# Fitting an antibody to an AMMECR1 domain

How does a binder cover a surface where oily side chains sit among charges and exposed backbone? Burying the oily groups pays, but any polar group stripped of water needs a new partner. That is our problem on the AMMECR1 domain-containing protein from Candidatus Marsarchaeota group 2. All the structures and binding effects here are predictions, and none comes from a measurement.

Here is the target: MGIELARYAKRKVASALGQRVDATPIIVEGRSVDGAFVTITIENNLRGCMGYVGVRQPLLKAVERAAMAAAFEDPRFPPLRSGELPLSVFEVTLLGPLRPLASRAPQELAASIQLGVHGLLVRRMGFSGLLLPQVAVEYGWGASEFLSQTCLKAGLPEDCWCQPDTEVYLFEGKWFSESG

And here is our starting antibody Fv: VH: EVQLVESGGGLVQPGGSLRLSCAASGFTFRKFAMNWVRQAPGKGLEWVGEIETKYSGGTTHYAESVKGRFTISRDDSKNSLYLQMNSLKTEDTAVYYCARIYSPRYNVLVNSGGDQPWGQGTTVTVSS VL: DIVMTQTPLSLSVTPGQPASISCKSSQSLRDPLNINLLNWVLQKPGQSPQRLIYEARYRSSGVPDRFSGSGSGTDFTLKISRVEAEDVGVYYCMQGYDYPTFGQGTKLEIK

Backbone model:
């Protein structure tokens, strides 16, 4: 099922690019998620990563919207071109519920993070940033660096997570690549 | 500089039609849902409708007072938003604004702290 | 639709004195992250609307710190600590929880 979600995401992008696609239905009846992200890589380099969090939606709708955002609306990249699609690898990350950690002392906040299990969402003054659980492991970050990088992702100062007014959330995720 | 500039307002008789345009500049237009808001003479602000981004489905939504008569569209290649108004009534007389209004309904990675520009407005008068 | 009710509808203030405007919504504006999706918008005479406050409490860029917002759920307040002549206009609360709806507006005048 998970690999089929990643392939579904890629098929939706292919269809948006005007390509013929396999219409075989994927069976995920009745499932909803608290968020979904799609990550697109080409030769192991990031090509797009977008998604949503905080509102439950039907699973396939969430994955489709995340796929379109990652392919066409990620501000770091131009819209994905049809020639890039065969070179791409799609990964879907499904998010569980957010758990707030605001109001904790910085040392306690960092100690609450389980690297490789928790993703982070940082929010301050209407600016937010999110990093998925696998990111900290891929870069070899400790908890404080993971927090700092999440602040930077939000366009906030790297130490903003130490401020009492900054909202920090933990979430868990499951991810599935089209290539396994 | 972020700008929204409306045009196409004018005098029209009841039952007539009019098409408003909004030219956007200074931001990546295709990334944002866009809105029309109106203000009747001496009255408050009234939301008219919204169009989502193309890749979020491109769907439109309307206030009940205009549903079935007004149609919102966009042309991302021209950074332009449009309002087609049909079967106009005297109560449609207003200044019409285009605006970028934050809403988390469809895109949950949300940056409400960024700019939310409004245009200067274009006047529509529906009168015999 | 979410109904937004402002009080007062008109306010006359001596320069340098404070002003306060109340806004009540017909349902909670709190999203799943407990963020209050309430904005304050100012329309100065002859100008288009501009956002002053977002998420009930944060000032938009360029808004003087004499403006502050507070409140949660269904009850919200905009305060101006010391009213200046440039603050004249109509103040609207606007909810962003669903498709936008506005309060009736509060006209602020200098007496």
């Amino acid at each position: 099922m998970g690999i089929e979600l990643a392939r579904y995401a890629k098929r939706k992008v292919a269809s948006a690019l005007g390509q013929r696609v396999d219409a075989t239905p994927i069976i995920v009846e009745g499932r909803s998620v608290d968020g979904a992200f799609v990550t697109i890589t080409i030769e192991n380099n990031l090509r797009g990563c977008m998604g949503y969090v905080g509102v439950r939606q039907p699973l396939l709708k969430a994955v489709e919207r995340a796929a379109m955002a990652a392919a066409f609306e990620d501000p770091r990249f131009p819209p994905l071109r049809s020639g890039e699609l065969p070179l791409s690898v799609f990964e879907v990350t499904l998010l569980g519920p957010l758990r707030p950690l605001a109001s904790r002392a910085p040392q306690e906040l960092a100690a609450s993070i389980q690297l490789g299990v928790h993703g982070l969402l940082v929010r301050r003054m209407g600016f937010s940033g999110l990093l998925l659980p696998q990111v900290a492991v891929e870069y070899g970050w400790g908890a404080s660096e993971f927090l700092s990088q999440t602040c930077l992702k939000a366009g906030l100062p790297e130490d903003c997570w130490c401020q009492p007014d900054t909202e920090v959330y933990l979430f868990e995720g499951k991810w599935f690549s089209e290539s396994g | 500089e972020v700008q929204l500039v409306e045009s196409g307002g004018g005098l029209v008789q009841p039952g007539g039609s009019l098409r408003l345009s909004c030219a956007a500049s200074g931001f990546t237009f295709r990334k944002f849902a866009m809105n029309w808001v109106r203000q009747a003479p001496g009255k408050g602000l009234e939301w008219v409708g919204e169009i989502e981004t193309k890749y979020s489905g491109g769907t439109t939504h309307y206030a009940e007072s205009v549903k079935g008569r007004f149609t919102i569209s966009r042309d991302d290649s021209k950074n332009s938003l449009y309002l087609q108004m049909n079967s106009l009534k005297t109560e449609d007389t207003a200044v019409y604004y285009c605006a970028r209004i934050y809403s988390p309904r469809y895109n949950v990675l949300v940056n409400s702290g960024g700019d939310q520009p409004w245009g200067q407005g274009t006047t529509v008068t529906v009168s015999s | 639709d979410i109904v937004m009710t402002q009080t007062p509808l008109s306010l006359s203030v001596t320069p340098g004195q404070p002003a306060s405007i109340s806004c009540k919504s017909s349902q909670s504006l709190r999203d799943p992250l407990n963020i209050n999706l309430l904005n304050w918008v100012l329309q100065k005479p002859g100008q288009s609307p501009q956002r002053l406050i977002y998420e009930a409490r944060y000032r938009s860029s360029g808004v003087p710190d004499r403006f502050s917002g507070s409140g949660s759920g269904t009850d919200f307040t905009l305060k101006i600590s010391r009213v200046e002549a440039e603050d004249v206009g109509v103040y609207y609360c606007m909810q962003g929880y669903d498709y936008p709806t506005f309060g009736q507006g509060t006209k602020l005048e200098i007496k």

Binder residues carry HC or LC, for heavy or light chain, and unprefixed residues are the target's. Numbering is sequential along each chain. We compare each variant with the current lead, the best design so far.

## The heavy and light chain flanks

We begin with HC Y55L and LC L33N/I35N/Y54L. HC Y55, in CDR-H2, lies against the target's helical M68, F72 and E73. LC L33 touches L98 and Y169, LC I35 touches R123, and LC Y54 holds M125. Relative to the start, predicted binding deteriorates sharply. No reliable pose emerges, perhaps because both flanks give up packing surface together.

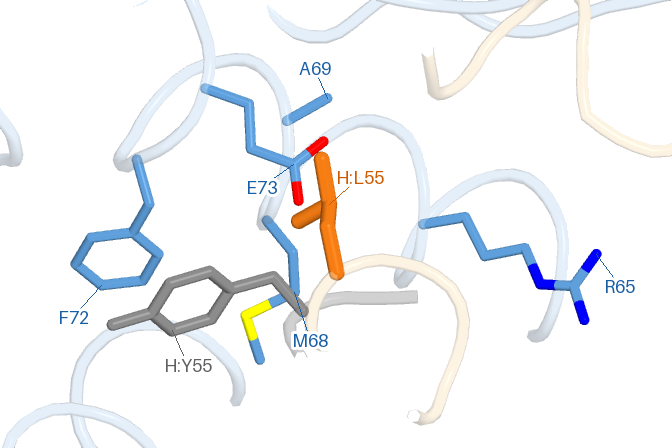
HC Y55L is overlaid on the earlier pose near M68, F72 and E73, with the old side chain gray, the new one orange and target residues blue. Each close-up shows one of several predicted models, with close polar atoms joined by dashes; only those that persist from model to model count as bonds in the text.

Next is HC K31I/R105G. The CDR-H1 lysine grazes E73 and P75, while the CDR-H3 arginine has no steady partner. Placed in the current lead, the pair shifts predicted binding favorably, and we carry it forward. HC I31 now packs against E73 and P75, and HC R30 gains a hydrogen bond to the F77 backbone. Isoleucine plausibly suits the nonpolar proline ring, though the glycine could also help by letting its loop settle.

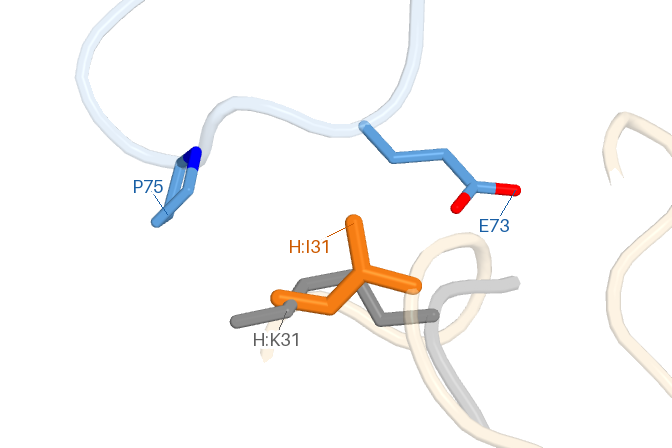
HC K31I is shown with target E73 and P75.

Now take HC R30K with LC Y54W. The arginine bonds to the F72 and F77 backbone and rests on P79; the framework tyrosine bonds to the M125 backbone. This form is predicted to grip far less tightly. Its placement is uncertain. Lysine may fail to bridge backbone groups as arginine does, or tryptophan may not fit.

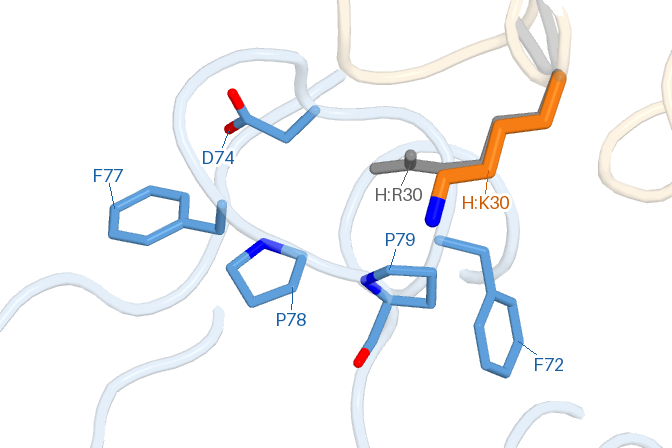
HC R30K is overlaid on the earlier pose near F72, F77 and P79.

## CDR-H3 and the target's strands

HC L109W replaces a leucine nestled among F37, Y52, V53, L121 and L130. Once this swap is made, the modelled interaction is undermined. The tryptophan finds no lasting contact, and the neighboring HC V108 loses its backbone bond to V53. The ring is probably too bulky for this spot.

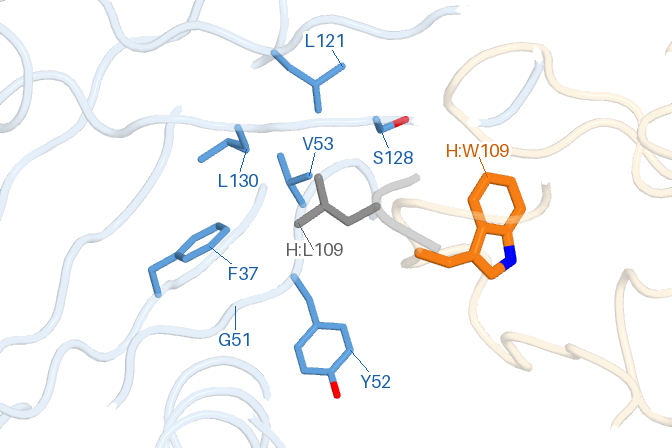
HC L109W is shown with target F37, Y52, V53 and L130.

Next door, HC V108D changes the valine that packs against V53 and pairs with its backbone. Set against the current lead, its predicted binding is far inferior. The aspartate only brushes Y52, and HC L109 lets go of F37 and L130. The likely problem is the cost of burying a charge in a nonpolar patch.

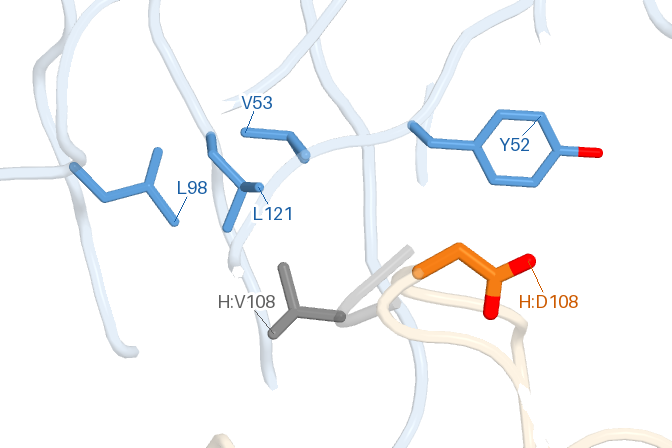
HC V108D is shown with target Y52, V53, L98 and L121.

Consider HC N107I with LC Y54N. The asparagine lies against Y52 and bonds to the V53 backbone, while the tyrosine holds M125. If you make these swaps, predicted binding goes down steeply. We get no dependable pose, but each swap removes a group that bonds to target backbone, so either could be responsible.

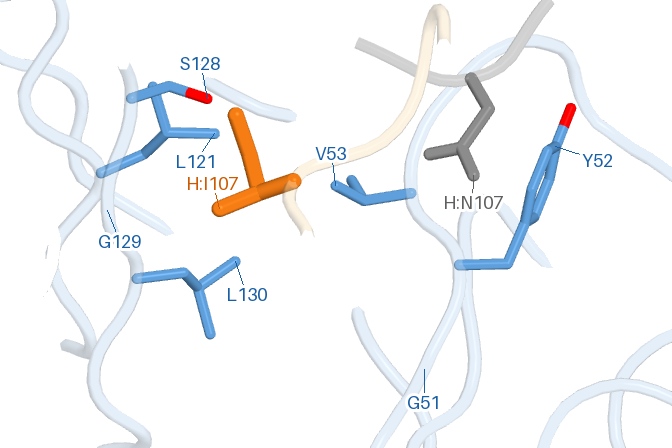
HC N107I is overlaid on the earlier pose near G51, Y52 and V53.

HC Y106H/N111D/S112K/G113S reaches along the loop. HC Y106 pairs with the V55 backbone, HC N111 touches F127 and bonds to S128, and HC S112 and HC G113 pair with the G126 backbone. Computed binding deteriorates greatly, with no trustworthy pose. New charges or the loss of glycine might distort this close backbone pairing.

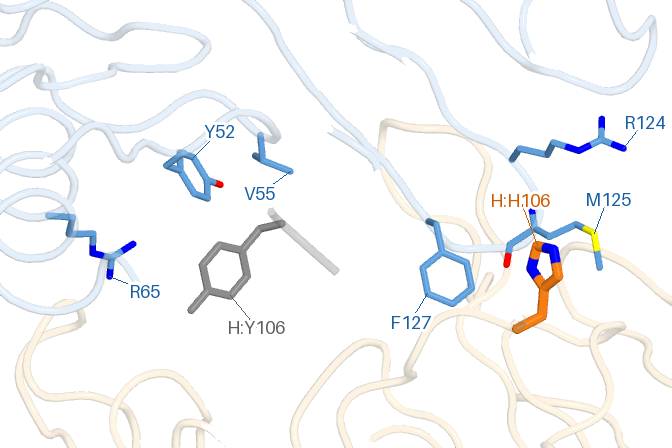
HC Y106H is overlaid on the earlier pose near Y52, V55 and R65.

## The target's helix and adjoining loop

HC R30Y/Y55N/G105H with LC L33V alters, respectively, the bonds to F72 and F77, the helix packing, a glancing touch on V55, and the contact with L98 and Y169. In the current lead, these swaps shift predicted binding very unfavorably. Without a credible pose, we cannot single out a cause.

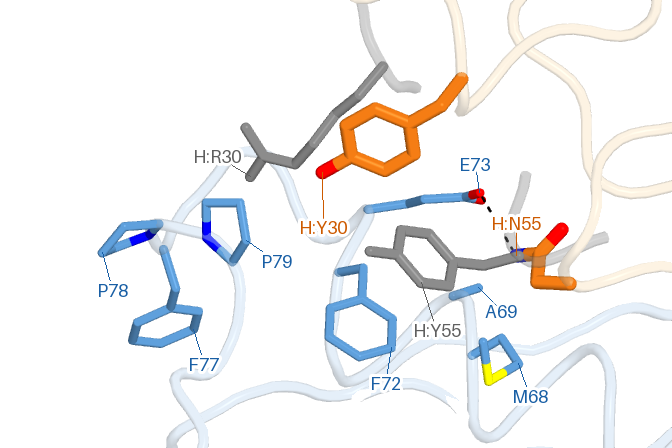
HC R30Y/Y55N is shown with target M68, F72, E73 and F77.

HC Y55F removes just the hydroxyl from the ring covering M68, F72 and E73. This form is expected to grip less tightly. Of those partners, phenylalanine keeps only M68. I infer that the hydroxyl helps position the ring, although no specific hydrogen bond explains how.

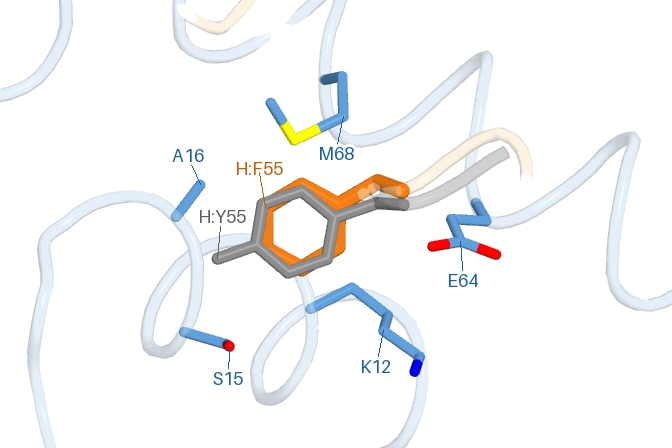
HC Y55F is shown near E64 and M68, with the old binder overlaid on the new pose.

In HC T53I/Y55W/G105I/Y106A, we change that ring, the threonine bonded to E73, and the loop residues beside V55. With these swaps made, the modelled interaction is severely undermined. Tryptophan keeps the helix contacts, but the HC T53 hydrogen bond is gone, and CDR-H3 loses contacts with V53 and F37. The damage may therefore lie away from the ring.

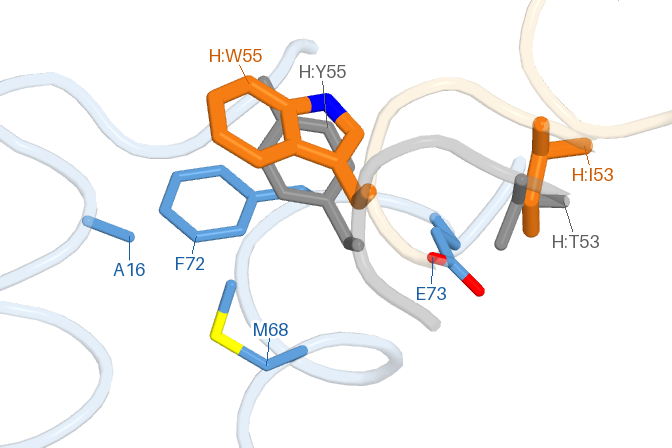
HC T53I/Y55W is shown with target M68, F72 and E73.

HC Y55H/V108E/N111I/G113N alters contacts with the helix, V53, F127 and S128, and G126. Against the current lead, its computed binding is far inferior. No convincing pose appears. A carboxylate at HC 108 echoes the earlier aspartate, but any of the other swaps could contribute.

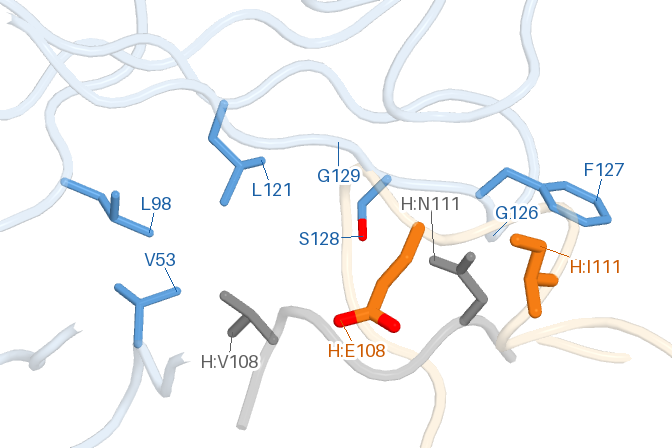
HC V108E/N111I is overlaid on the earlier pose near V53, F127 and S128.

What about HC Y55R alone, which puts a positive charge where the ring meets M68, F72 and the acidic E73? If you make it, predicted binding goes down sharply, and the binder has no well-defined placement. Any attraction to E73 apparently cannot replace the tyrosine's fit.

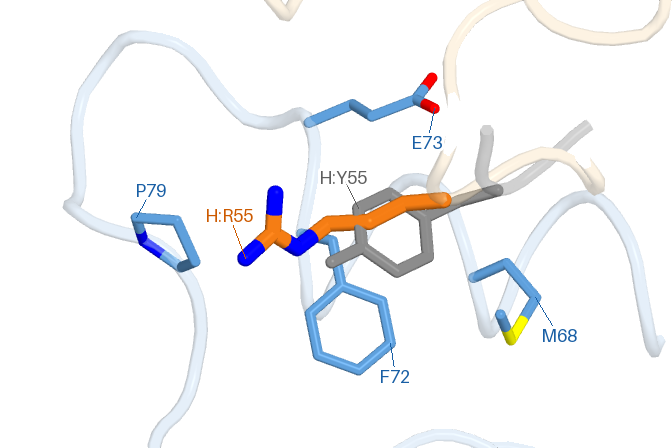
HC Y55R is shown with target M68, F72 and E73.

## CDR-H3 and its neighboring loops

HC N107P replaces the asparagine that touches Y52 and bonds to V53. Relative to the current lead, modelled binding deteriorates. Proline makes no stable contact, HC V108 loses its backbone bond, and HC L109 leaves F37 and V53. With its constrained ring and no hydrogen to donate, proline probably disrupts the whole segment.

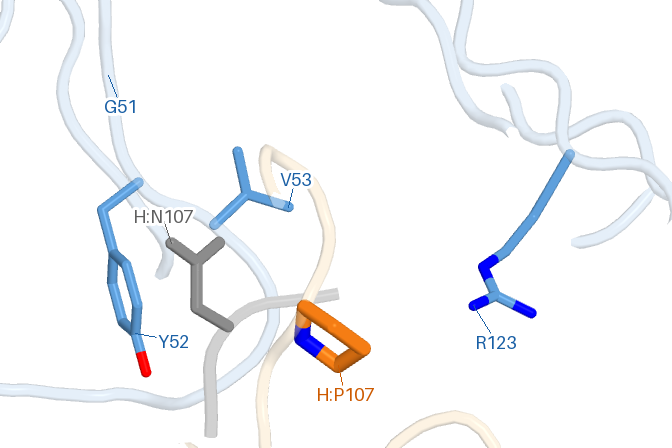
HC N107P is shown with target G51, Y52 and V53.

HC Y106W/G113E with LC Y54F/Y58F changes the backbone partners of V55 and G126, plus both tyrosines on M125. Placed in the current lead, the set shifts predicted binding strongly for the worse. The pose is unresolved; losing the glycine or the LC Y54 hydroxyl are both plausible causes.

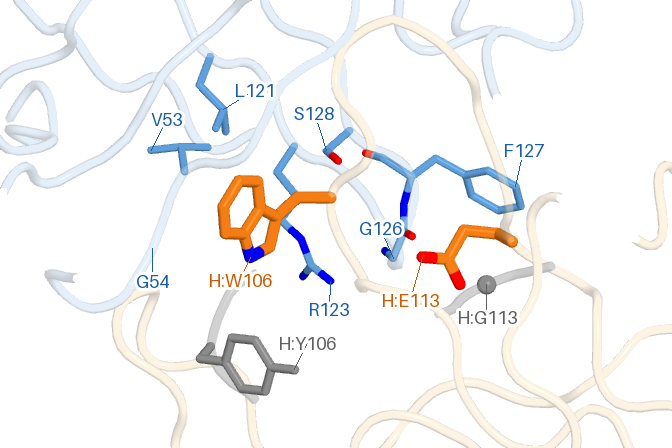
HC Y106W/G113E is overlaid on the earlier pose near V53, G126 and F127.

Next comes HC Y106M/L109F/V110A with LC I35V. The tyrosine meets V55, the leucine sits by F37 and L130, and the other two lie near R123. This form is predicted to grip less tightly. Methionine touches V55 and Q57 without the backbone bond, phenylalanine keeps F37 and L130 but loses the leucine's other partners, and LC V35 only skims R123. Several small losses may add up.

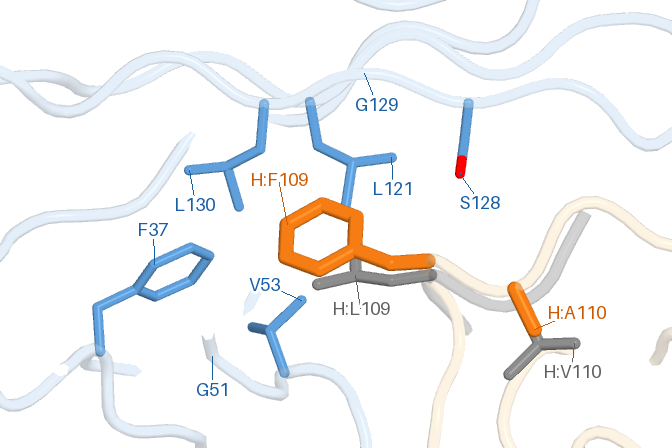
HC L109F/V110A is shown with target F37, S128 and L130.

In HC S56Q/Y106M/V110I/G114E, the tyrosine pairs with V55, while the serine, valine and glycine merely brush E73, R123 and F127, respectively. Once these swaps are made, the predicted interaction is strengthened, and we keep all four. HC Q56 hydrogen-bonds to Y52, E73 and the R65 backbone, even as CDR-H3 gives up contacts with V55, V53 and F37. Glutamine's longer reach is an appealing explanation, but no variant isolates it.

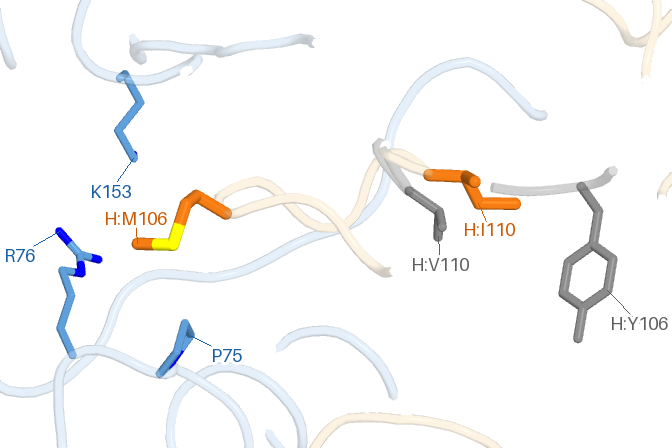
HC Y106M/V110I is shown near P75, R76 and K153, with the old binder overlaid on the new pose.

HC S103R changes a CDR-H3 serine with no steady hold on the target. Set against the current lead, its predicted binding is superior, so the swap stays. The arginine has no steady partner either, and direct contact cannot explain the gain. Elsewhere, HC T28 settles against P75, HC Q56 against R65 and HC V108 against F37, while HC L109 leaves V53. That suggests an indirect effect on loop shape.

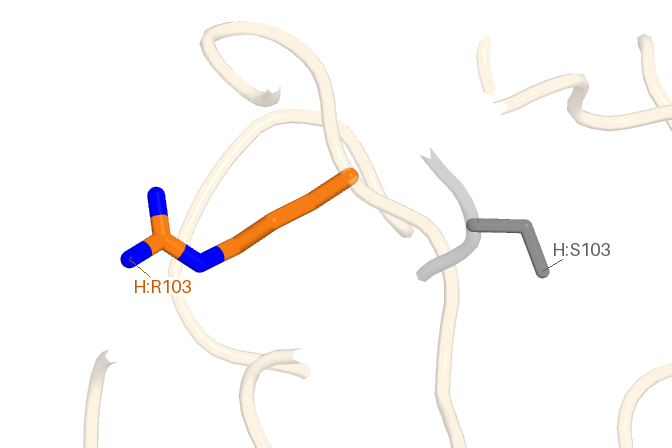
HC S103R is shown with the old binder overlaid on the new pose and no target residue close enough to draw.

## What this target wants

The best design carries HC K31I/S56Q/S103R/R105G/Y106M/V110I/G114E and an unchanged light chain. It is predicted to bind far better than the start, with a confidently modelled interface.

Here is its sequence: VH: EVQLVESGGGLVQPGGSLRLSCAASGFTFRIFAMNWVRQAPGKGLEWVGEIETKYQGGTTHYAESVKGRFTISRDDSKNSLYLQMNSLKTEDTAVYYCARIYRPGMNVLINSGEDQPWGQGTTVTVSS VL: DIVMTQTPLSLSVTPGQPASISCKSSQSLRDPLNINLLNWVLQKPGQSPQRLIYEARYRSSGVPDRFSGSGSGTDFTLKISRVEAEDVGVYYCMQGYDYPTFGQGTKLEIK

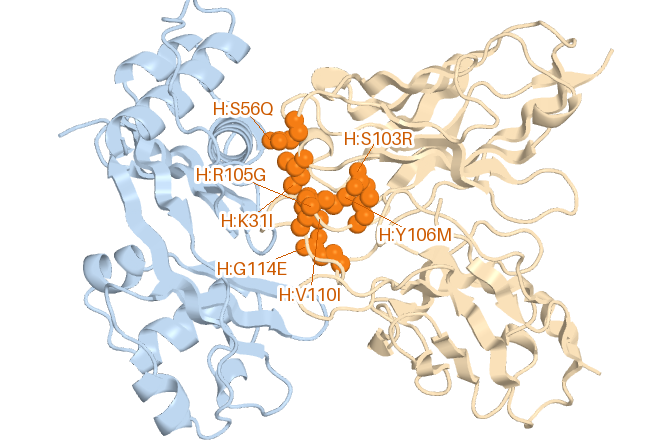
The final complex shows the target in pale blue, the binder in pale orange and the changed side chains as orange spheres.

Along the helix and adjoining loop, the predictions favor tyrosine at HC 55, where both phenylalanine and arginine fall short. They also favor designs with arginine at HC 30 reaching backbone, nonpolar isoleucine at HC 31 against P75, and hydrogen-bonding side chains at HC 53 and HC 56 around E73, although those positions change only alongside others.

On the strands, they favor asparagine at HC 107 and modest aliphatic side chains at HC 108 and HC 109. Those preferences come from an earlier loop arrangement; in the final model, HC V108 covers F37 and L130, and HC L109 meets M50 and P75. HC N111, HC S112 and HC G113 bond to backbone at S128 and G126, and arginine is preferred to serine at HC 103, away from the contacts.

On the light chain, the favored designs retain nonpolar LC L33 and LC I35, the salt bridge from LC E55 to R123, and LC Y54 and LC Y58 against M125. Above all, the predictions favor keeping nonpolar packing together with the hydrogen bonds around it, and they argue against arginine at HC 55, proline at HC 107, negative charge at HC 108 and a bulky ring at HC 109.